User: The target is a FeoA family protein from Thermoprotei.

Target sequence: MLTLDKARPGARLRIVSMDGRGWVQRLYQMGLLPGSIVEIVSNYGAGPVVLRVMGAEVAVGRGIARRIYVEEVKES

Starting nanobody sequence: EVQLVESGGGVVQPGGSLRLSCAASGFTLSDDLLYWYRQAAGIERELIAAILDDGSTVYVDSVKGRFTISRDNSENTMYLQMNSLRAEDTGLYYCARLKLYYDSSGRISFDQSWGQGTLVTVSS

The two are predicted to dock like this:
Amino acid sequence: MLTLDKARPGARLRIVSMDGRGWVQRLYQMGLLPGSIVEIVSNYGAGPVVLRVMGAEVAVGRGIARRIYVEEVKES
Amino acid sequence: EVQLVESGGGVVQPGGSLRLSCAASGFTLSDDLLYWYRQAAGIERELIAAILDDGSTVYVDSVKGRFTISRDNSENTMYLQMNSLRAEDTGLYYCARLKLYYDSSGRISFDQSWGQGTLVTVSS
């Protein structure tokens, strides 16, 4: 199972589950919703993972990123 | 048991407006995450609007300021008000419901239910 902190730049990923509690509501409001598709803008292995979701760039700290589970989306 | 029925689609000129409805049965709208998707021919379904369980809303950039998602809990119905319609808004519009739960590993996961879709055509 792939987590967001392991995702490579350029990947398009669907959010499939999350390991968290009260902080997830703030993620939802930024567009990091169950079932939503994100595109990875940058991930250097240190510092935040920068992604694009619902047309906006969002920076996600690595602690949170390792709790967000994703699956790859192929272009159709 | 869970059912979602979209209505309100049709043909409209660019710059026009439509209001889509999503009538729900088998569950209470206020307990779940509620989404609108759209699907243009030949491409995959795109999430365009969401209303969260606390009533807050999220939109894709391409529809911000033009589309408004809302719900009426007394009618158990969700709506999408679409203004300033453009040709690229043409597509099949689906409502969806996501029921959140904790899975066997203790993670937040979801079940997703879909309506059958309502067609919106913006033609010049």
């Amino acid at each position: 199972m792939l987590t967001l902190d392991k995702a490579r730049p350029g990947a398009r990923l669907r959010i499939v589950s999350m390991d968290g509690r009260g902080w997830v509501q703030r993620l939802y409001q930024m567009g990091l919703l169950p079932g939503s598709i994100v595109e990875i803008v940058s991930n250097y292995g240190a510092g935040p993972v920068v992604l694009r979701v619902m047309g906006a760039e969002v920076a996600v700290g690595r602690g949170i990123a390792r709790r967000i589970y994703v699956e790859e989306v192929k272009e159709s | 048991e869970v059912q979602l029925v979209e209505s309100g689609g049709g043909v409209v000129q660019p710059g026009g407006s439509l209001r889509l409805s999503c009538a729900a049965s088998g569950f209470t709208l206020s307990d779940d995450l509620l989404y609108w998707y759209r699907q243009a021919a030949g491409i995959e379904r795109e999430l365009i609007a969401a209303i969260l369980d606390d009533g807050s809303t999220v939109y894709v950039d391409s529809v911000k300021g033009r589309f408004t998602i809302s719900r009426d809990n007394s009618e158990n119905t969700m709506y999408l008000q679409m203004n300033s319609l453009r040709a690229e808004d043409t597509g099949l519009y689906y409502c969806a419901r996501l029921k959140l739960y904790y899975d066997s590993s203790g993670r937040i996961s979801f079940d997703q239910s879909w309506g059958q879709g309502t067609l919106v055509t913006v033609s010049s």

Reply: All structures and binding outcomes here are computational predictions, and none has been measured.

User: Would F110E hurt the binder's grip on the target?

Reply: Yes, it is predicted to weaken binding. F110, in the binder's CDR3, rests against target V16, P34 and G35, whereas the glutamate variant has no reliable pose. A charged side chain probably suits this nonpolar patch poorly. The starting design remains the running best.

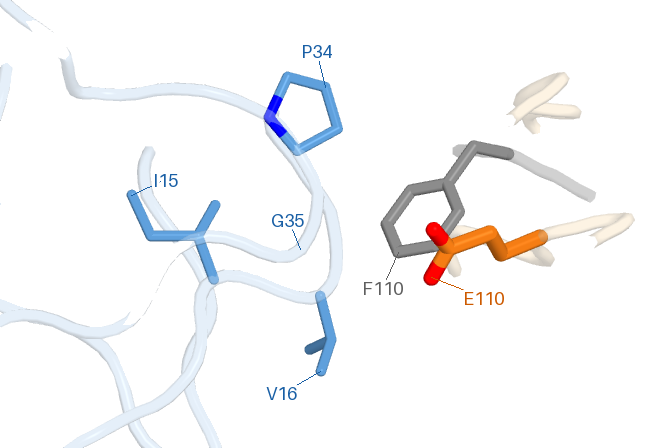
F110E is overlaid on the earlier pose near target I15, V16, P34 and G35, with the old side chain gray, the new one orange and target residues blue. Dashes in these pictures mark polar contacts in a single prediction; the discussion ignores those that don't recur across predictions.

User: Could I108A give the binder a tighter hold?

Reply: No, the modelled hold is looser. I108 in CDR3 forms a backbone-to-backbone hydrogen bond with target M18 and leans on target V24. With alanine, the binder's placement becomes uncertain. Alanine has the same backbone groups, so the loss likely comes from removing side-chain packing that steadies the bond.

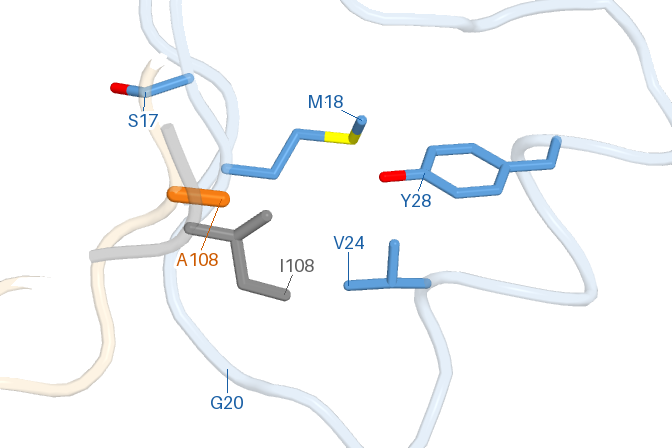
I108A is shown near target M18, V24 and Y28.

User: What is your view on whether G106I pushes affinity up or down?

Reply: Down, by prediction. The backbone of G106 in CDR3 hydrogen-bonds to target R21, and the variant cannot be placed with confidence. Glycine allows backbone angles that isoleucine resists, which may matter for this loop's shape.

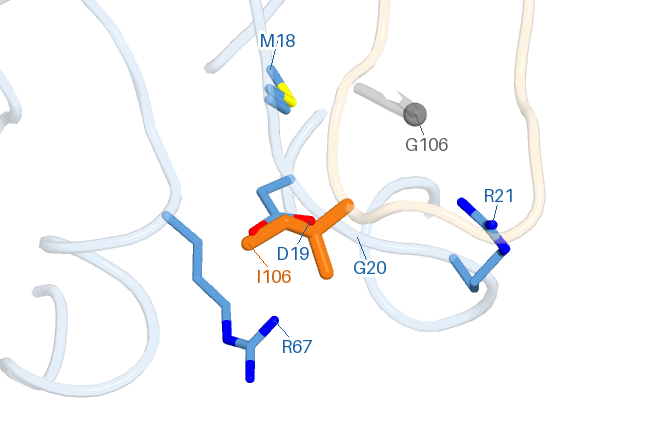
G106I is overlaid on the earlier pose beside target D19, G20 and R21.

User: In which direction does Y35V push binding?

Reply: Downward, as computed. Y35 in CDR1 lies against target L33 and hydrogen-bonds to the backbone of target P34. The variant's pose is unsettled, but valine is shorter and has no hydroxyl, so it probably cannot do either job as tyrosine does.

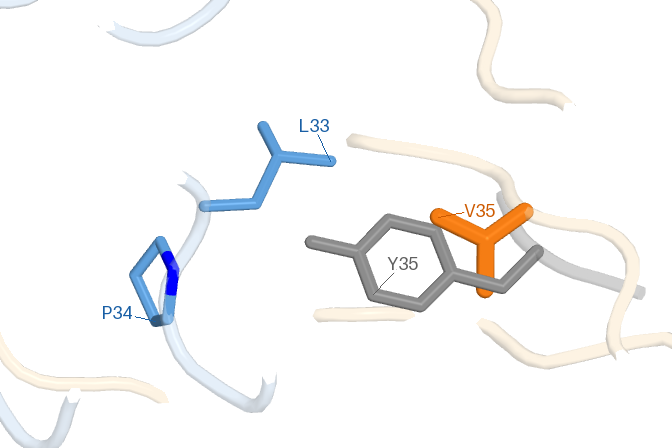
Y35V is shown with target L33 and P34.

User: Does L98V impair binding?

Reply: No, predicted binding improves greatly, and this variant becomes the running best. L98 in CDR3 presses against target P34, while valine only grazes it. Reduced contact does not itself explain the gain. The smaller side chain may relieve crowding or help the loop settle.

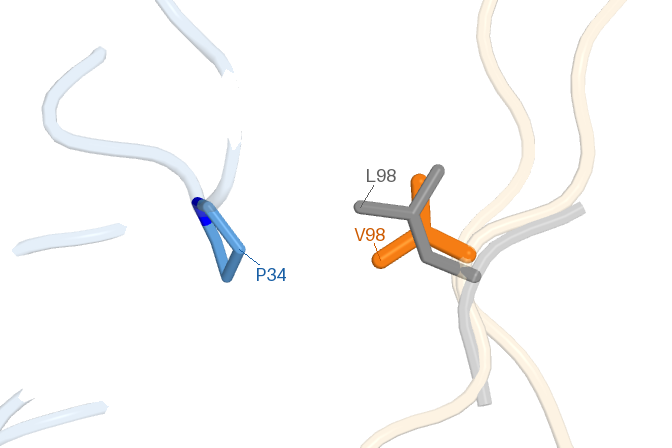
L98V is shown beside target P34.

User: With L98V carried forward, would A50Y hurt the grip?

Reply: Yes, binding is expected to weaken sharply. A50 in CDR2 makes only faint contact with target L33, and no dependable pose emerges with tyrosine. There may be too little room for a ring here.

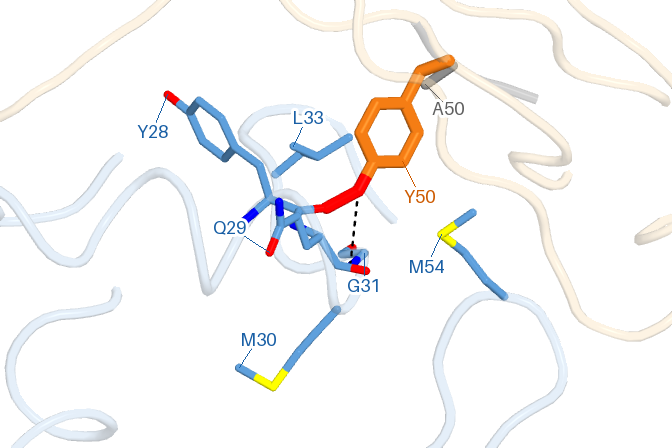
A50Y is shown among target Y28, Q29, L33 and M54.

User: Could F110N tighten the hold?

Reply: No, the predicted hold is much looser. Where phenylalanine covers target V16, P34 and G35, asparagine leaves the complex poorly defined. Since both glutamate and neutral asparagine lose ground, the missing nonpolar ring is a likelier cause than charge alone.

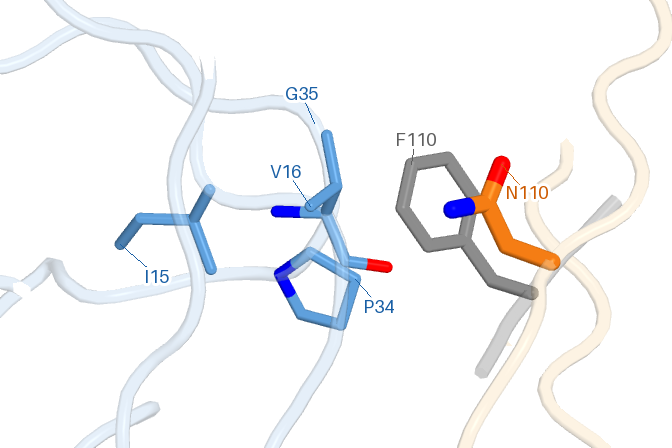
F110N is overlaid on the earlier pose near target V16, P34 and G35.

User: Do you expect R107K to move affinity up or down?

Reply: Down, according to the prediction. R107 in CDR3 contacts target M18, D19 and Y69 and hydrogen-bonds to Y69. Lysine keeps only the packing against Y69. Both residues are positive, so arginine's longer reach and flat, hydrogen-bonding tip appear to be what counts.

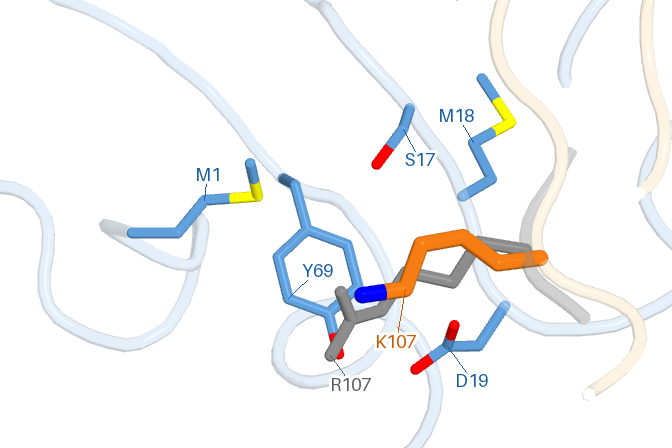
R107K is shown with target M18, D19 and Y69.

User: Which way does A50I push binding?

Reply: Steeply downward in the model. Alanine just brushes target L33, and the isoleucine variant has no trustworthy placement. Together with A50Y, this suggests that the position tolerates little bulk, whether aromatic or aliphatic. A light contact need not mean there is space to fill.

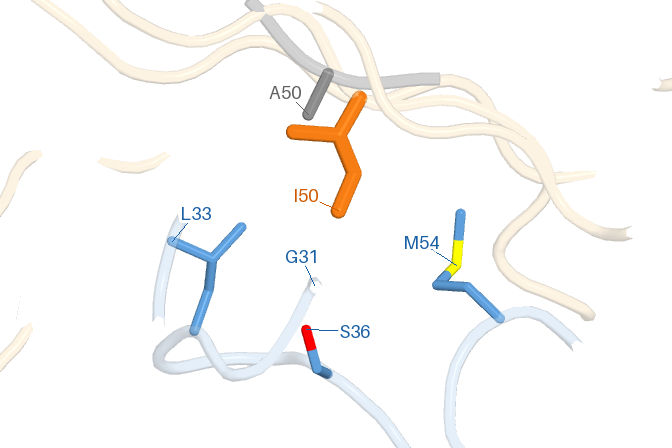
A50I is shown near target G31, L33, S36 and M54.

User: Does Y35I impair binding?

Reply: Yes, predicted binding is severely impaired. Tyrosine offers both packing against target L33 and a hydrogen bond to the target P34 backbone, while isoleucine leaves the pose in doubt. As with valine, a branched hydrophobic group seems a poor substitute for the ring and its hydroxyl.

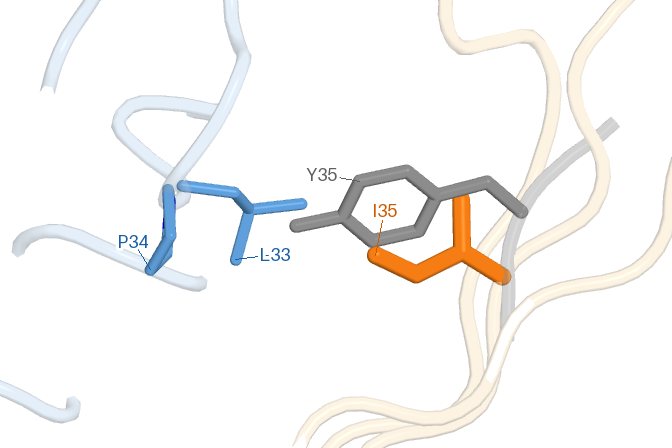
Y35I is shown beside target L33 and P34.

User: Would S56T hurt the binder's grip?

Reply: Yes, the computed grip is far weaker. S56 in CDR2 scarcely reaches target Q29, whereas threonine sits against it, and elsewhere binder Y102 gains contact with target R21. These added contacts do not explain the loss, but they show that touching more of the target is no guarantee of a better design.

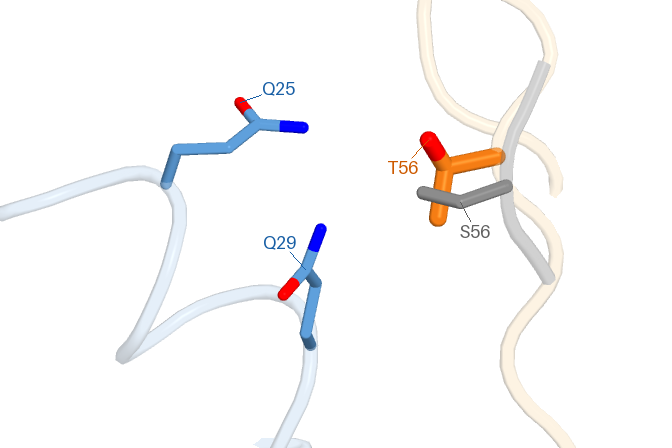
S56T is shown with target Q25 and Q29.

User: Could Q112I give a tighter hold?

Reply: No, a looser hold is predicted. Q112 in CDR3 skims target G35, and isoleucine makes no consistent contact with the target. So small a contact hardly accounts for the result, though a polar residue may suit this edge of the interface better.

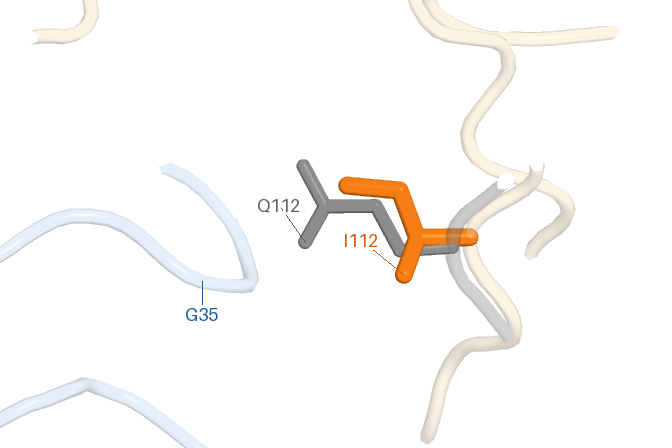
Q112I is shown near target G35.

User: In your opinion, does L52Y send affinity up or down?

Reply: Far down, as modelled. L52 in CDR2 fits against Y28 and Q29 on a target helix, and with tyrosine the binding arrangement is unclear. The longer, rigid ring may not fit against the helix as leucine does. The running best still carries only L98V.

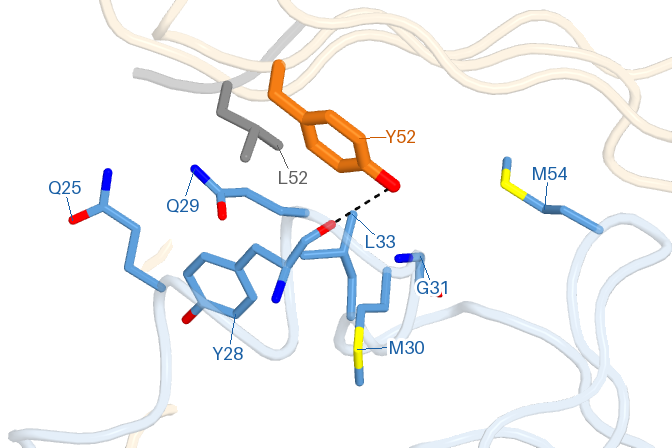
L52Y is shown near target Q25, Y28 and Q29.

User: In which direction does the binder mutation L33F push binding?

Reply: Upward in the prediction, making L33F + L98V the running best. Binder L33, in CDR1, contacts only target P34. Phenylalanine keeps that contact and also reaches target Y28 and L33. Its broad ring probably joins these residues into one continuous nonpolar contact surface.

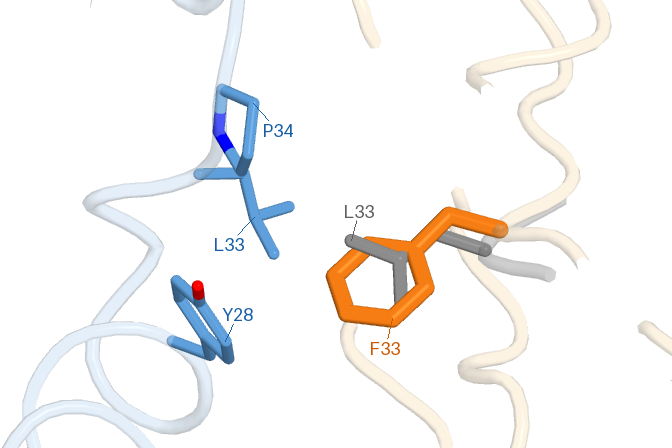
Binder L33F is shown with target Y28, L33 and P34.

User: Does adding L34M impair binding?

Reply: No, this step improves computed binding, and the running best becomes L33F + L34M + L98V. Neither leucine nor methionine at this CDR1 position keeps up any contact with the target, so the contacts offer no explanation. This position usually faces a nanobody's core, and methionine might adjust how the neighbouring binder residues F33 and Y35 are presented.

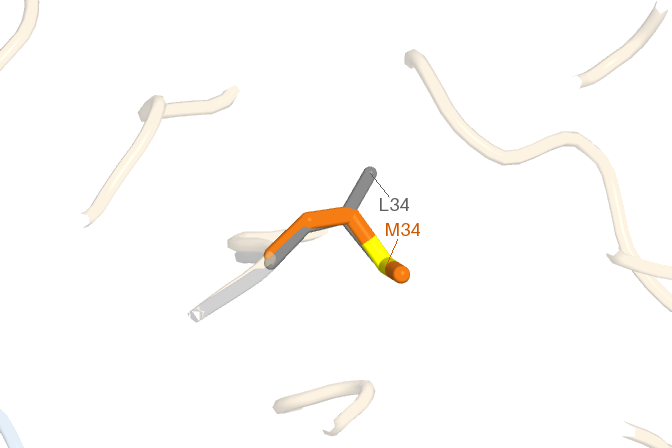
L34M is shown with no target residue close enough to draw.

User: On this background, would Y35V hurt the grip?

Reply: Yes, predicted binding weakens greatly. Y35 still meets target L33 and hydrogen-bonds to the target P34 backbone, and valine again yields no convincing pose. The mutations carried forward apparently do not remove the need for tyrosine's reach and hydroxyl, so Y35 stays.

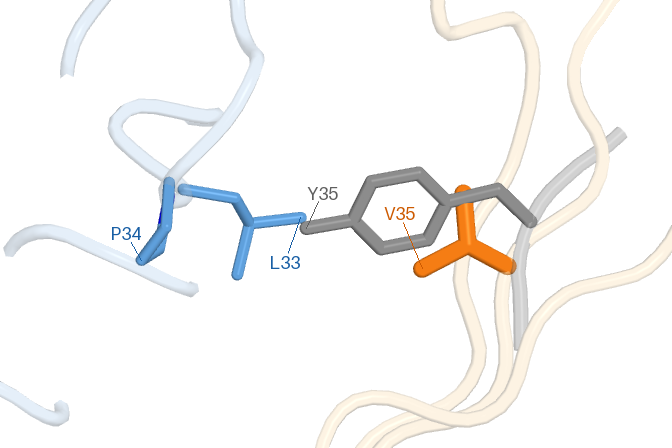
Y35V is shown next to target L33 and P34.

User: Which design is best overall?

Reply: The L33F + L34M + L98V variant, which has a confidently modelled interface and is predicted to bind far better than the starting design.

Its sequence is: EVQLVESGGGVVQPGGSLRLSCAASGFTLSDDFMYWYRQAAGIERELIAAILDDGSTVYVDSVKGRFTISRDNSENTMYLQMNSLRAEDTGLYYCARVKLYYDSSGRISFDQSWGQGTLVTVSS

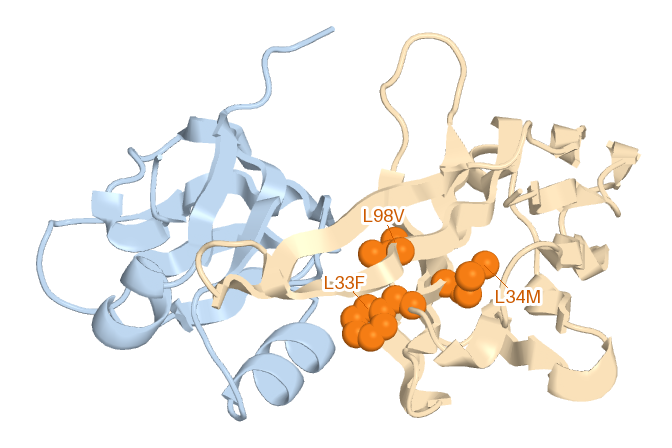
The whole final complex is shown with the target pale blue, the binder pale orange and the side chains that differ from the start as orange spheres.

User: What does this target want from a binder?

Reply: The predictions favor aromatic side chains around target P34. Binder F33 spans target Y28, L33 and P34, binder Y35 combines packing with a hydrogen bond to the target backbone, and binder F110 covers target V16, P34 and G35. Beside them, valine is preferred to leucine at binder position 98, and methionine to leucine at 34, perhaps for indirect reasons.

Along the target stretch from M18 to V24, they favor keeping three CDR3 residues: G106 with its backbone hydrogen bond, R107 with its additional reach to target Y69, and I108 with its backbone pairing and nonpolar packing.

The modelled interface also has binder L100 against target Y28 and P34, binder L47, V58, V60 and D61 around target M54, and a salt bridge from binder E44 to target R12. No step varies these, so their preferences remain untested.

On the binder, the predictions argue against polar replacements for F110, branched aliphatic residues in place of Y35, trimming I108, and extra bulk at A50, L52 or G106. They also disfavor Q112I and the seemingly conservative S56T and R107K. Added size is favored at binder position 33, where a ring extends an existing nonpolar contact.